The target was large ribosomal subunit protein bL17, from Bacteria candidate phyla.

Target sequence: MRHQKSGKKLGRTRDPRKALLRSLATSFVLNNGKIKTTKTKAQAVRPIIEKYITASKKNELAVKRNLEKYFYTGKAVKKLLEEIGPKYKDRKGGYTRIIKIGPRSGDQAQMVSLELV

Starting minibinder: MVRIVELTEEEIKKLNSPSAKRLLEQHRKGNRVLAMIFDDKKGNNDVLLYYLEKDKNGKEQFVFEEARLMTEEEIKNQ

In silico complex, binder last:
């Protein structure tokens, strides 16, 4: 019966938006800086991604620990510190762009591509 | 803790969600359909449903489909 109360007890006190944004940010990094998502989700996750790209430019233990607290996998942290951060070392922000794709069928959600520049 | 699982056609058909039809269409086109499952070990189970779309060079790109709390049935069937 270990699973019986999980959703009921914690569903109203959880912050599923934070979990979503963490998942999108982790996915963005794991997929080499390119994801398709809704415009709303891209706009919400973009500042988080850019914050952590800025942090990843410094290869320090404190930065690594902070990234590990946020990103779900060590692979994502490794990609940030070893690949993405160094690539943008000389750029001060503006590491991503949003490219409009258009509405998707069914719910007409506005789809975009969020990409590293 | 996050766990990424690739969904079979039968698992996609079992999704109780408006996304199931689009995901099934993508799977039948040959695109991999996946779930990223967030389990914080406090009973919170969120799922991010997505598929990987291939570009003209064969490179897979993440395409967000849906994010929500997992239903009790989905948690039970893990």
């Amino acid at each position: 019966m270990r699973h019986q109360k999980s959703g009921k007890k914690l569903g109203r006190t959880r912050d599923p938006r934070k979990a979503l944004l963490r998942s999108l940010a982790t996915s963005f990094v794991l997929n080499n800086g390119k994801i398709k998502t809704t415009k709303t989700k891209a706009q919400a996750v973009r500042p988080i991604i850019e914050k952590y790209i800025t942090a990843s430019k410094k290869n320090e233990l404190a930065v690594k620990r902070n990234l590990e607290k946020y990103f779900y996998t060590g692979k994502a942290v490794k990609k940030l510190l070893e690949e993405i951060g160094p690539k943008y070392k000389d750029r001060k922000g503006g590491y991503t762009r949003i490219i409009k794709i258009g509405p998707r069928s069914g719910d007409q959600a506005q789809m975009v591509s969020l990409e590293l520049v | 803790m996050v766990r990424i699982v690739e969904l079979t056609e039968e698992e996609i058909k079992k999704l109780n969600s408006p996304s199931a039809k689009r995901l099934l269409e993508q799977h039948r086109k040959g695109n991999r359909v996946l779930a990223m499952i967030f389990d914080d070990k406090k009973g919170n189970n969120d799922v991010l449903l997505y598929y990987l779309e291939k570009d003209k060079n064969g490179k897979e790109q993440f395409v967000f489909e849906e994010a929500r709390l997992m239903t009790e049935e989905e948690i039970k069937n893990q």

All structures and binding outcomes described here were predicted by computation, and none was measured in an experiment.

Trial 1 made the swaps L48D and I75T in the starting design, and the variant ranked lower. Binder Leu48, on strand 3, had rested against target Ser23, whereas Ile75, in helix 3, had no stable contact. The variant could not be placed reliably on the target. Burying a carboxylate where leucine had packed was the likelier cost, although the two swaps were not separated.

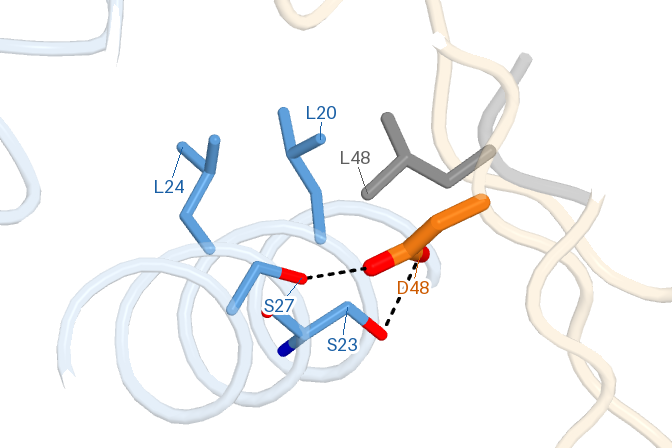
L48D, with the old side chain in gray, the new one in orange, and target Leu20, Ser23, Leu24 and Ser27 in blue. The close-ups each come from a single predicted structure, whose polar contacts are dashed; the description keeps to bonds found in a majority of the models.

Trial 2 combined M36L with F64L and left predicted affinity about the same. Binder Met36, on strand 2, had only grazed target Ser27. Phe64, on strand 4, had packed against target Leu24, Thr37 and Lys41 and shared a backbone hydrogen bond with Lys36. The variant's binding mode was uncertain, but the result hinted that position 64 could do without a ring. The starting design remained the current lead.

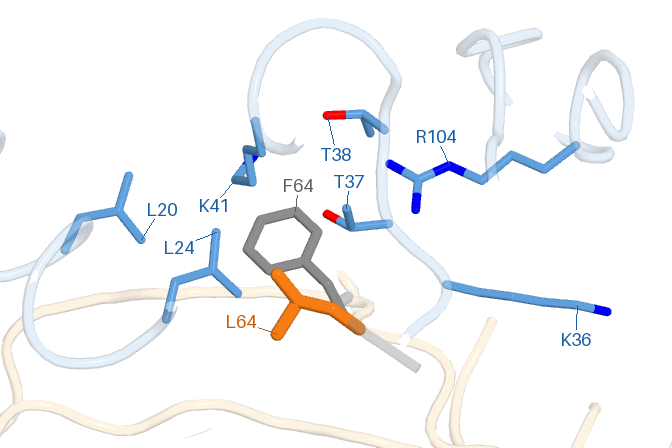
F64L beside target Leu20, Leu24, Lys36, Thr37 and Lys41.

With V63D, in trial 3, predicted affinity fell. The binder's strand 4 valine had lain against target Lys36. Aspartate might have paired with that lysine, but no dependable arrangement emerged to show it. Valine suits a β-strand and can pack along the hydrocarbon stem of lysine, and aspartate probably did both jobs less well.

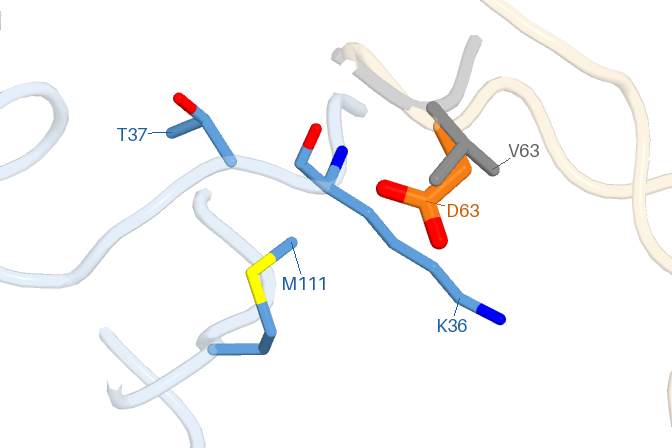
V63D with target Lys36, Thr37 and Met111.

The swap in trial 4, R22K, was disfavored by the calculation. Binder Arg22, in helix 2, had packed against target Arg104 despite their like charges. Two flat guanidinium groups can stack, which lysine cannot imitate, so shape may have mattered more than charge. The lysine's own contacts could not be established.

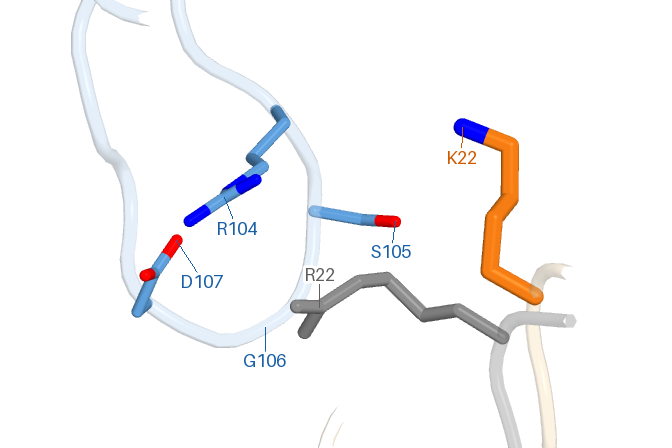
R22K near target Arg104, Ser105, Gly106 and Asp107.

Trial 5 introduced F62L, and the variant was predicted to bind more weakly. On binder strand 4, Phe62 had touched target Ser27, Asn31 and Ile35 while its backbone bonded to that of Lys36. The new complex was too uncertain to read, though the shorter, branched leucine may have fitted this surface poorly.

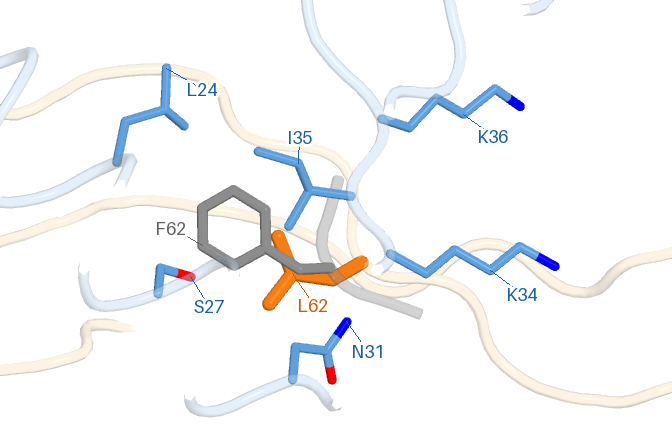
F62L among target Ser27, Asn31, Ile35 and Lys36.

In trial 6, N45W and F62M together ranked far higher and gave a new current lead. Binder Met62 kept the packing with target Asn31 and Ile35 and the backbone bond to Lys36, but gave up Ser27. The binder shifted, bringing its Met36 onto target Ser27 and its Phe38 onto target Thr26. On strand 3, Asn45 had brushed target Arg14, and Trp45 found no consistent partner. A flexible methionine may have let the sheet settle more closely, but neither swap could be credited alone.

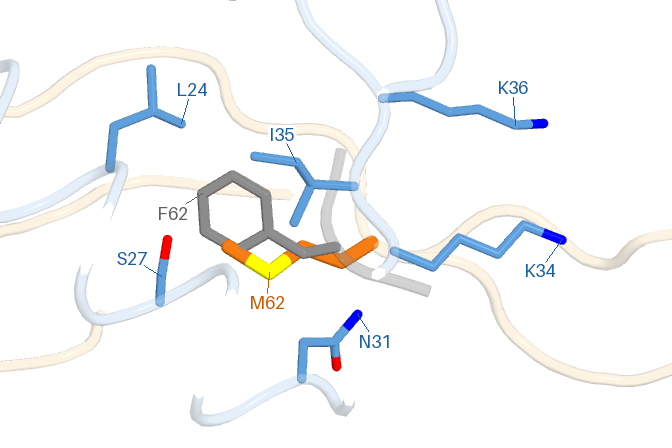
F62M among target Ser27, Asn31, Ile35 and Lys36.

Trial 7 added L69P, and predicted affinity rose. On binder strand 4, Leu69 had leaned on target Arg14, in a loop, whereas proline lay against Ala19, in a helix. Binder Asp46 also gained contact with that alanine. The compact, rigid ring plausibly allowed a closer approach to the helix, and the swap joined the current lead.

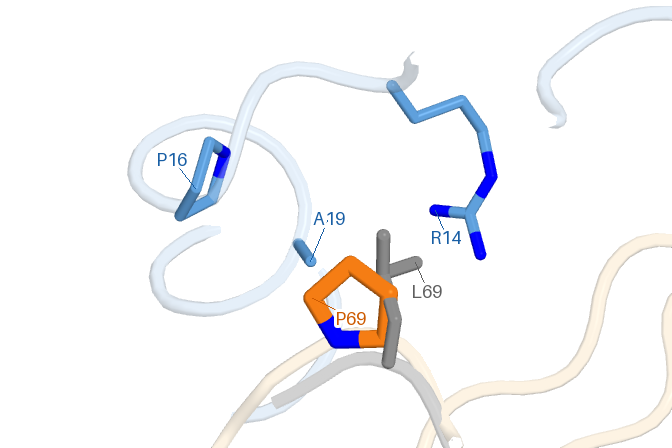
L69P with target Arg14, Pro16 and Ala19.

R22Q and V63Q, in trial 8, ranked far lower. In the current lead, binder Arg22 packed against target Arg104, hydrogen-bonded to the backbone of Ser105 and formed a salt bridge with Asp107, while binder Val63 lay against target Lys36. The calculation gave no trustworthy placement for the variant. Neutral glutamine could not have kept the salt bridge, and losing the valine may have added to the cost.

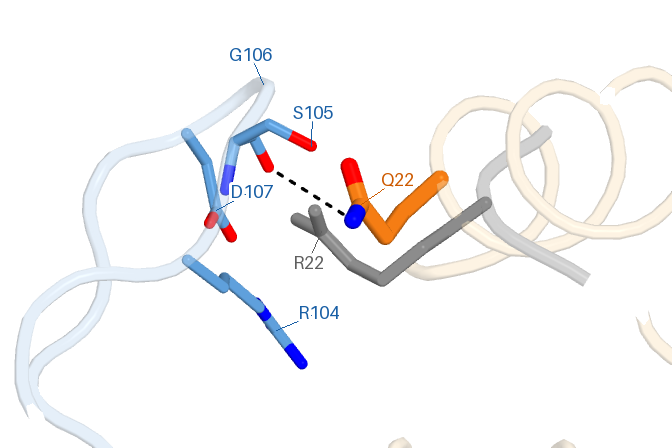
R22Q near target Arg104, Ser105, Gly106 and Asp107.

Trial 9 paired V2Q with E53Q, and predicted affinity fell steeply. Binder Val2, on strand 1, had packed against target Thr73, and Glu53, on strand 3, had formed a salt bridge with target Lys36. The swaps removed a nonpolar side chain and a complementary charge at once. With the variant's position unresolved, the loss could not be divided between them.

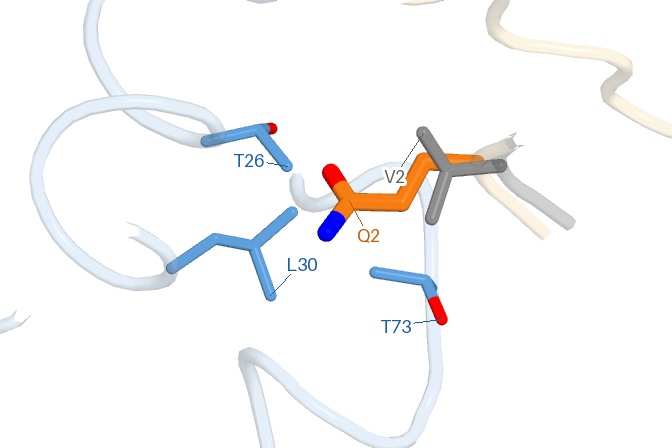
V2Q, with the variant laid onto the earlier design's pose, beside target Thr26, Leu30 and Thr73.

N44E, in trial 10, ranked about level with the current lead and was not kept. On binder strand 3, glutamate retained the asparagine's packing against target Arg14 and added a salt bridge to it. However, the backbone of binder Trp45 lost a hydrogen bond to that arginine, binder Asp46 left target Ala19, and binder Phe64 exchanged target Thr37 for Ser23. These changes may have offset the new ion pair.

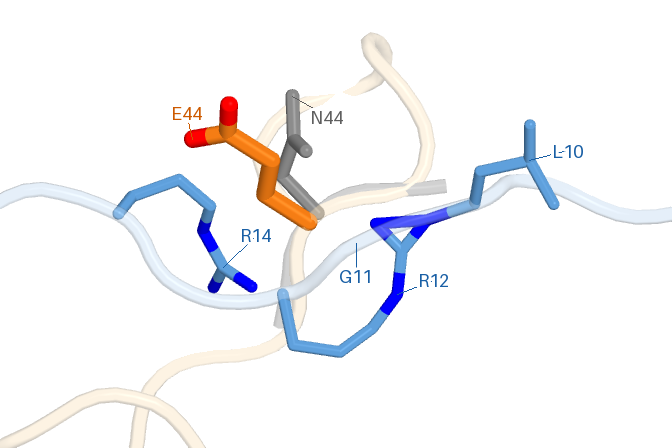
N44E beside target Leu10, Gly11, Arg12 and Arg14.

Trial 11 brought V2Y and P69E, for which predicted affinity was lower. Binder Tyr2 reached beyond target Thr73 to Leu30 and Lys75, and Glu69 traded the proline's contact with target Ala19 for a salt bridge to Arg14. Meanwhile, target Tyr72 lost its backbone bond with binder Met1 and its packing with binder Asp40, and the Trp45 backbone let go of target Arg14. The added contacts apparently did not repay those displaced.

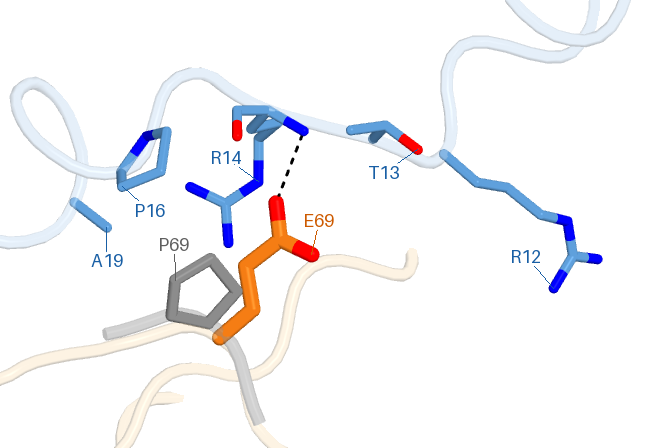
P69E with target Arg14, Pro16 and Ala19.

Carrying D40W and D46L, the variant in trial 12 was predicted to bind much more weakly. Binder Asp46, on strand 3, had made a salt bridge with target Arg14 and a hydrogen bond to Tyr72. Leucine preserved the packing against target Ala19 and Tyr72 but could make neither polar interaction. On strand 2, Trp40 kept the aspartate's contact with target Tyr72 and also met target Arg22, while binder Met1, Met36 and Phe38 lost contacts. This patch seemed to prefer small acidic partners to hydrophobic bulk.

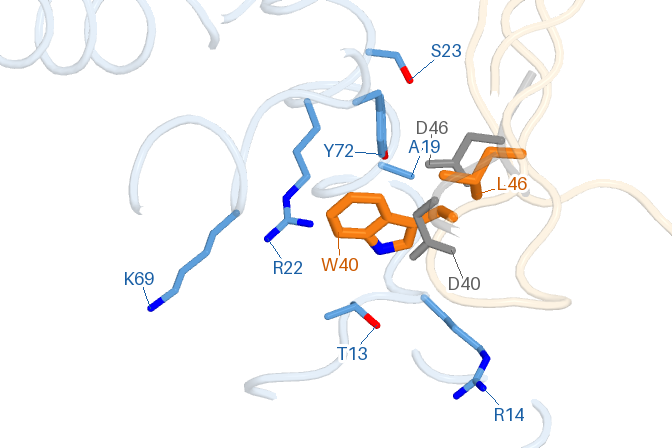
D46L and D40W with target Arg14, Ala19, Arg22 and Tyr72.

In trial 13, R22N with A67R was strongly disfavored by the calculation. Binder Asn22 still touched target Arg104 but lacked the bonds to Ser105 and Asp107. On strand 4, Ala67 had sat against target Leu20. Arginine there added hydrogen bonds to target Ser23 and Tyr72, but brought positive charge close to Arg14. The binder shifted, losing contacts through its Met1, Met36 and Phe38. Crowding, repulsion and the missing salt bridge could each have contributed.

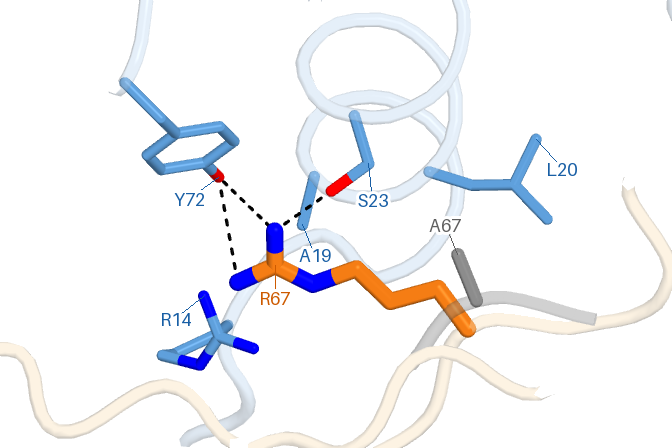
A67R among target Arg14, Ala19, Leu20, Ser23 and Tyr72.

Trial 14, M36Y, made little difference to predicted affinity. The binder's tyrosine kept the methionine's contact with target Ser27, reached Leu30 and hydrogen-bonded to Asn31. There was evidently room for a ring, but the contacts did not explain why it brought no gain. The current lead kept methionine.

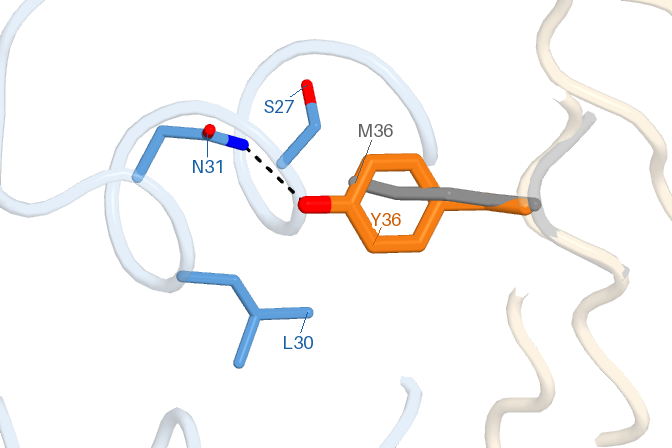
M36Y with target Ser27, Leu30 and Asn31.

After M62D, in trial 15, predicted affinity fell sharply. Binder Asp62 made a hydrogen bond to target Asn31, but the methionine's packing against Asn31 and Ile35 disappeared, as did its backbone bond with Lys36. This single swap suggested that a short, charged side chain could neither cover the isoleucine nor support the pairing of binder and target strands.

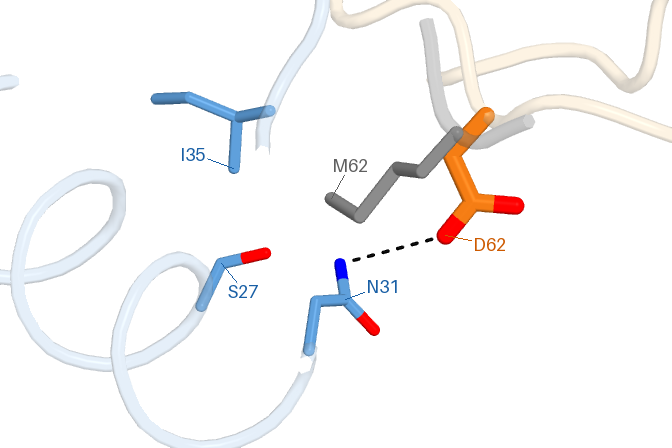
M62D beside target Ser27, Asn31 and Ile35.

Trial 16 combined L48A and M62K and ranked far lower. Binder Ala48 scarcely reached target Ser23, against which leucine had packed. The binder adopted a different orientation, with its Lys62 against target Tyr72 and away from Asn31, Ile35 and Lys36. Trimming one nonpolar side chain and replacing another with a charge probably undermined the earlier arrangement.

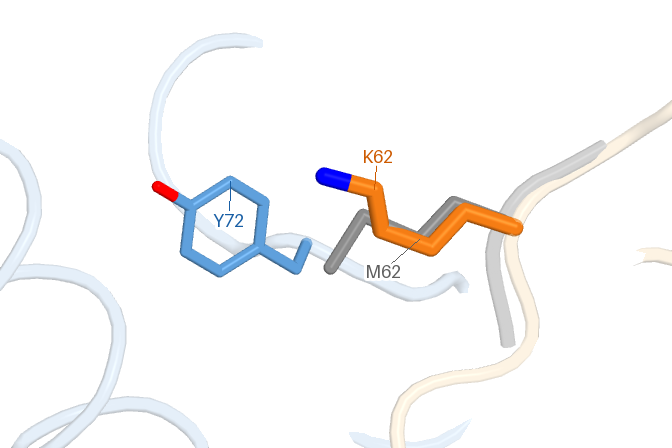
M62K, with the old binder laid onto the new pose, beside target Tyr72.

With D39R and F64V, the variant in trial 17 was predicted to bind more tightly and became the current lead. Binder Val64 gave up the ring's packing with target Leu20, Thr37 and Lys41, but kept Leu24 and the backbone bond with Lys36. It also gained contact with target Ile35 and a hydrogen bond from its own backbone to Thr37. Binder Val2, Leu48 and Pro69 reached target Leu30, Leu24 and Pro16, respectively. On strand 2, Asp39 had lacked a regular partner and Arg39 merely skimmed target Tyr72. The contacts pointed to closer seating around the small, strand-favoring valine, though no variant isolated it.

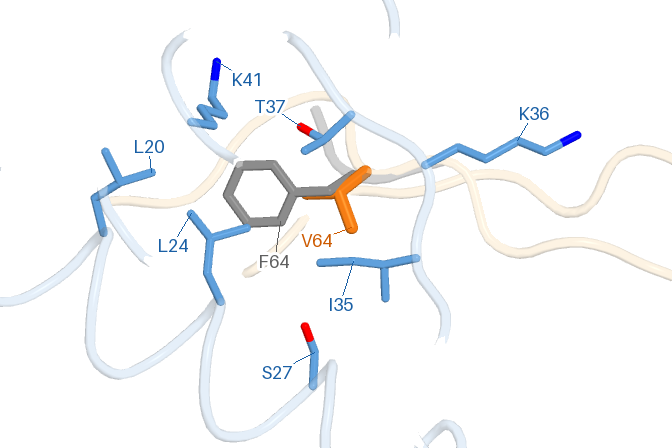
F64V among target Leu20, Leu24, Ile35, Lys36, Thr37 and Lys41.

R39E and E53Q, in trial 18, left the ranking essentially unchanged and were not carried forward. Before and after, binder position 39 made only glancing contact with target Tyr72, as did position 53 with target Lys36. Neither charge seemed important in this design. E53Q had also been part of the steep fall in trial 9, but there it removed a salt bridge and came with V2Q.

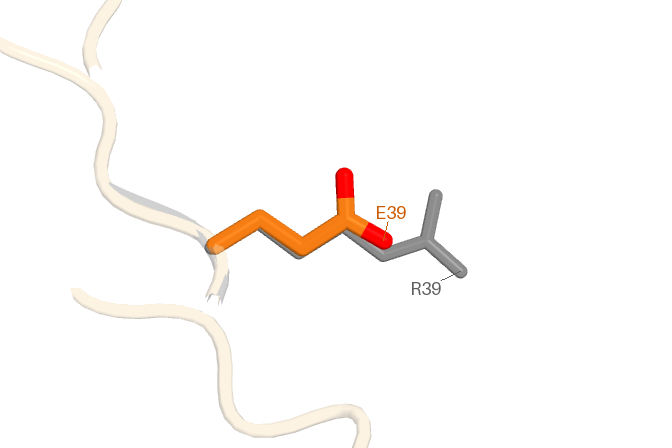
R39E, with no target residue close enough to be drawn.

Trial 19 made the swaps R22F and M62Y, and predicted affinity was lower. Binder Phe22 packed against target Arg104 as arginine had, but offered no salt bridge to Asp107. Binder Tyr62 retained target Asn31 and the backbone bond with Lys36 while losing Ile35. Either loss could have accounted for the result.

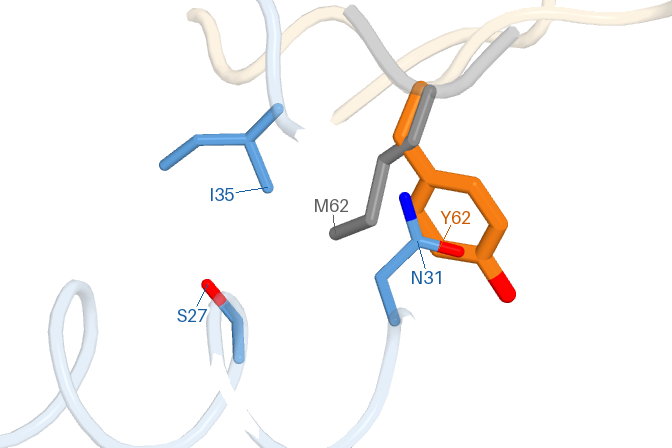
M62Y beside target Ser27, Asn31 and Ile35.

The best design overall was that of trial 17, carrying D39R, N45W, F62M, F64V and L69P. It ranked far higher than the start, and its interface was predicted with confidence.

Final sequence: MVRIVELTEEEIKKLNSPSAKRLLEQHRKGNRVLAMIFRDKKGNWDVLLYYLEKDKNGKEQMVVEEARPMTEEEIKNQ

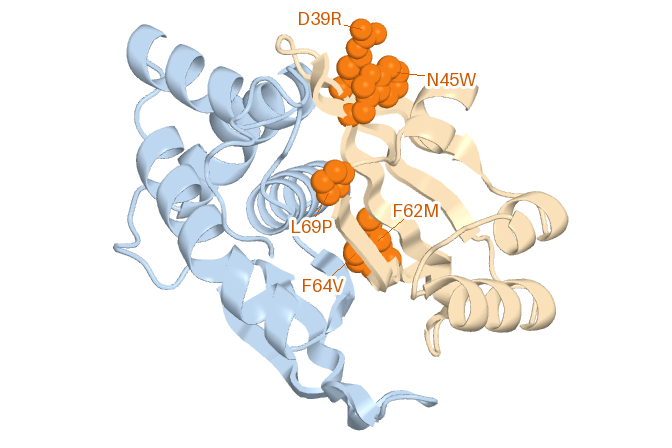
The whole final complex, with the target in pale blue, the binder in pale orange and the side chains that differ from the start as orange spheres.

Against this target, the predictions favored a binder strand paired with the backbone of target Lys36 through positions 62 and 64 and lined with nonpolar side chains of moderate size. The preferred set was Met62 against target Asn31 and Ile35, Val63 along Lys36, and Val64 against Leu24 and Ile35, although Met62 and Val64 each arrived with a second swap. Over the neighboring target helix, the best design placed nonpolar Met36, Phe38 and Leu48, along with compact Ala67 and Pro69.

Around this core, the calculation favored specific polar partners: binder Arg22 for target Arg104 and Asp107, Asp46 for target Arg14 and Tyr72, and Asp40 for target Arg22. At the binder's N-terminus, the Met1 backbone paired with target Tyr72, and Val2 supplied a small nonpolar contact beside it.

The changes to avoid, by these predictions, were replacing binder Arg22, even with lysine, and putting charge at positions 62 or 63. Paired swaps also counted against shrinking or charging Leu48, placing arginine at 67, and making positions 40 and 46 hydrophobic. An extra salt bridge or hydrogen bond did not by itself raise predicted affinity, and the favored designs extended their packing while keeping the strand pairing intact.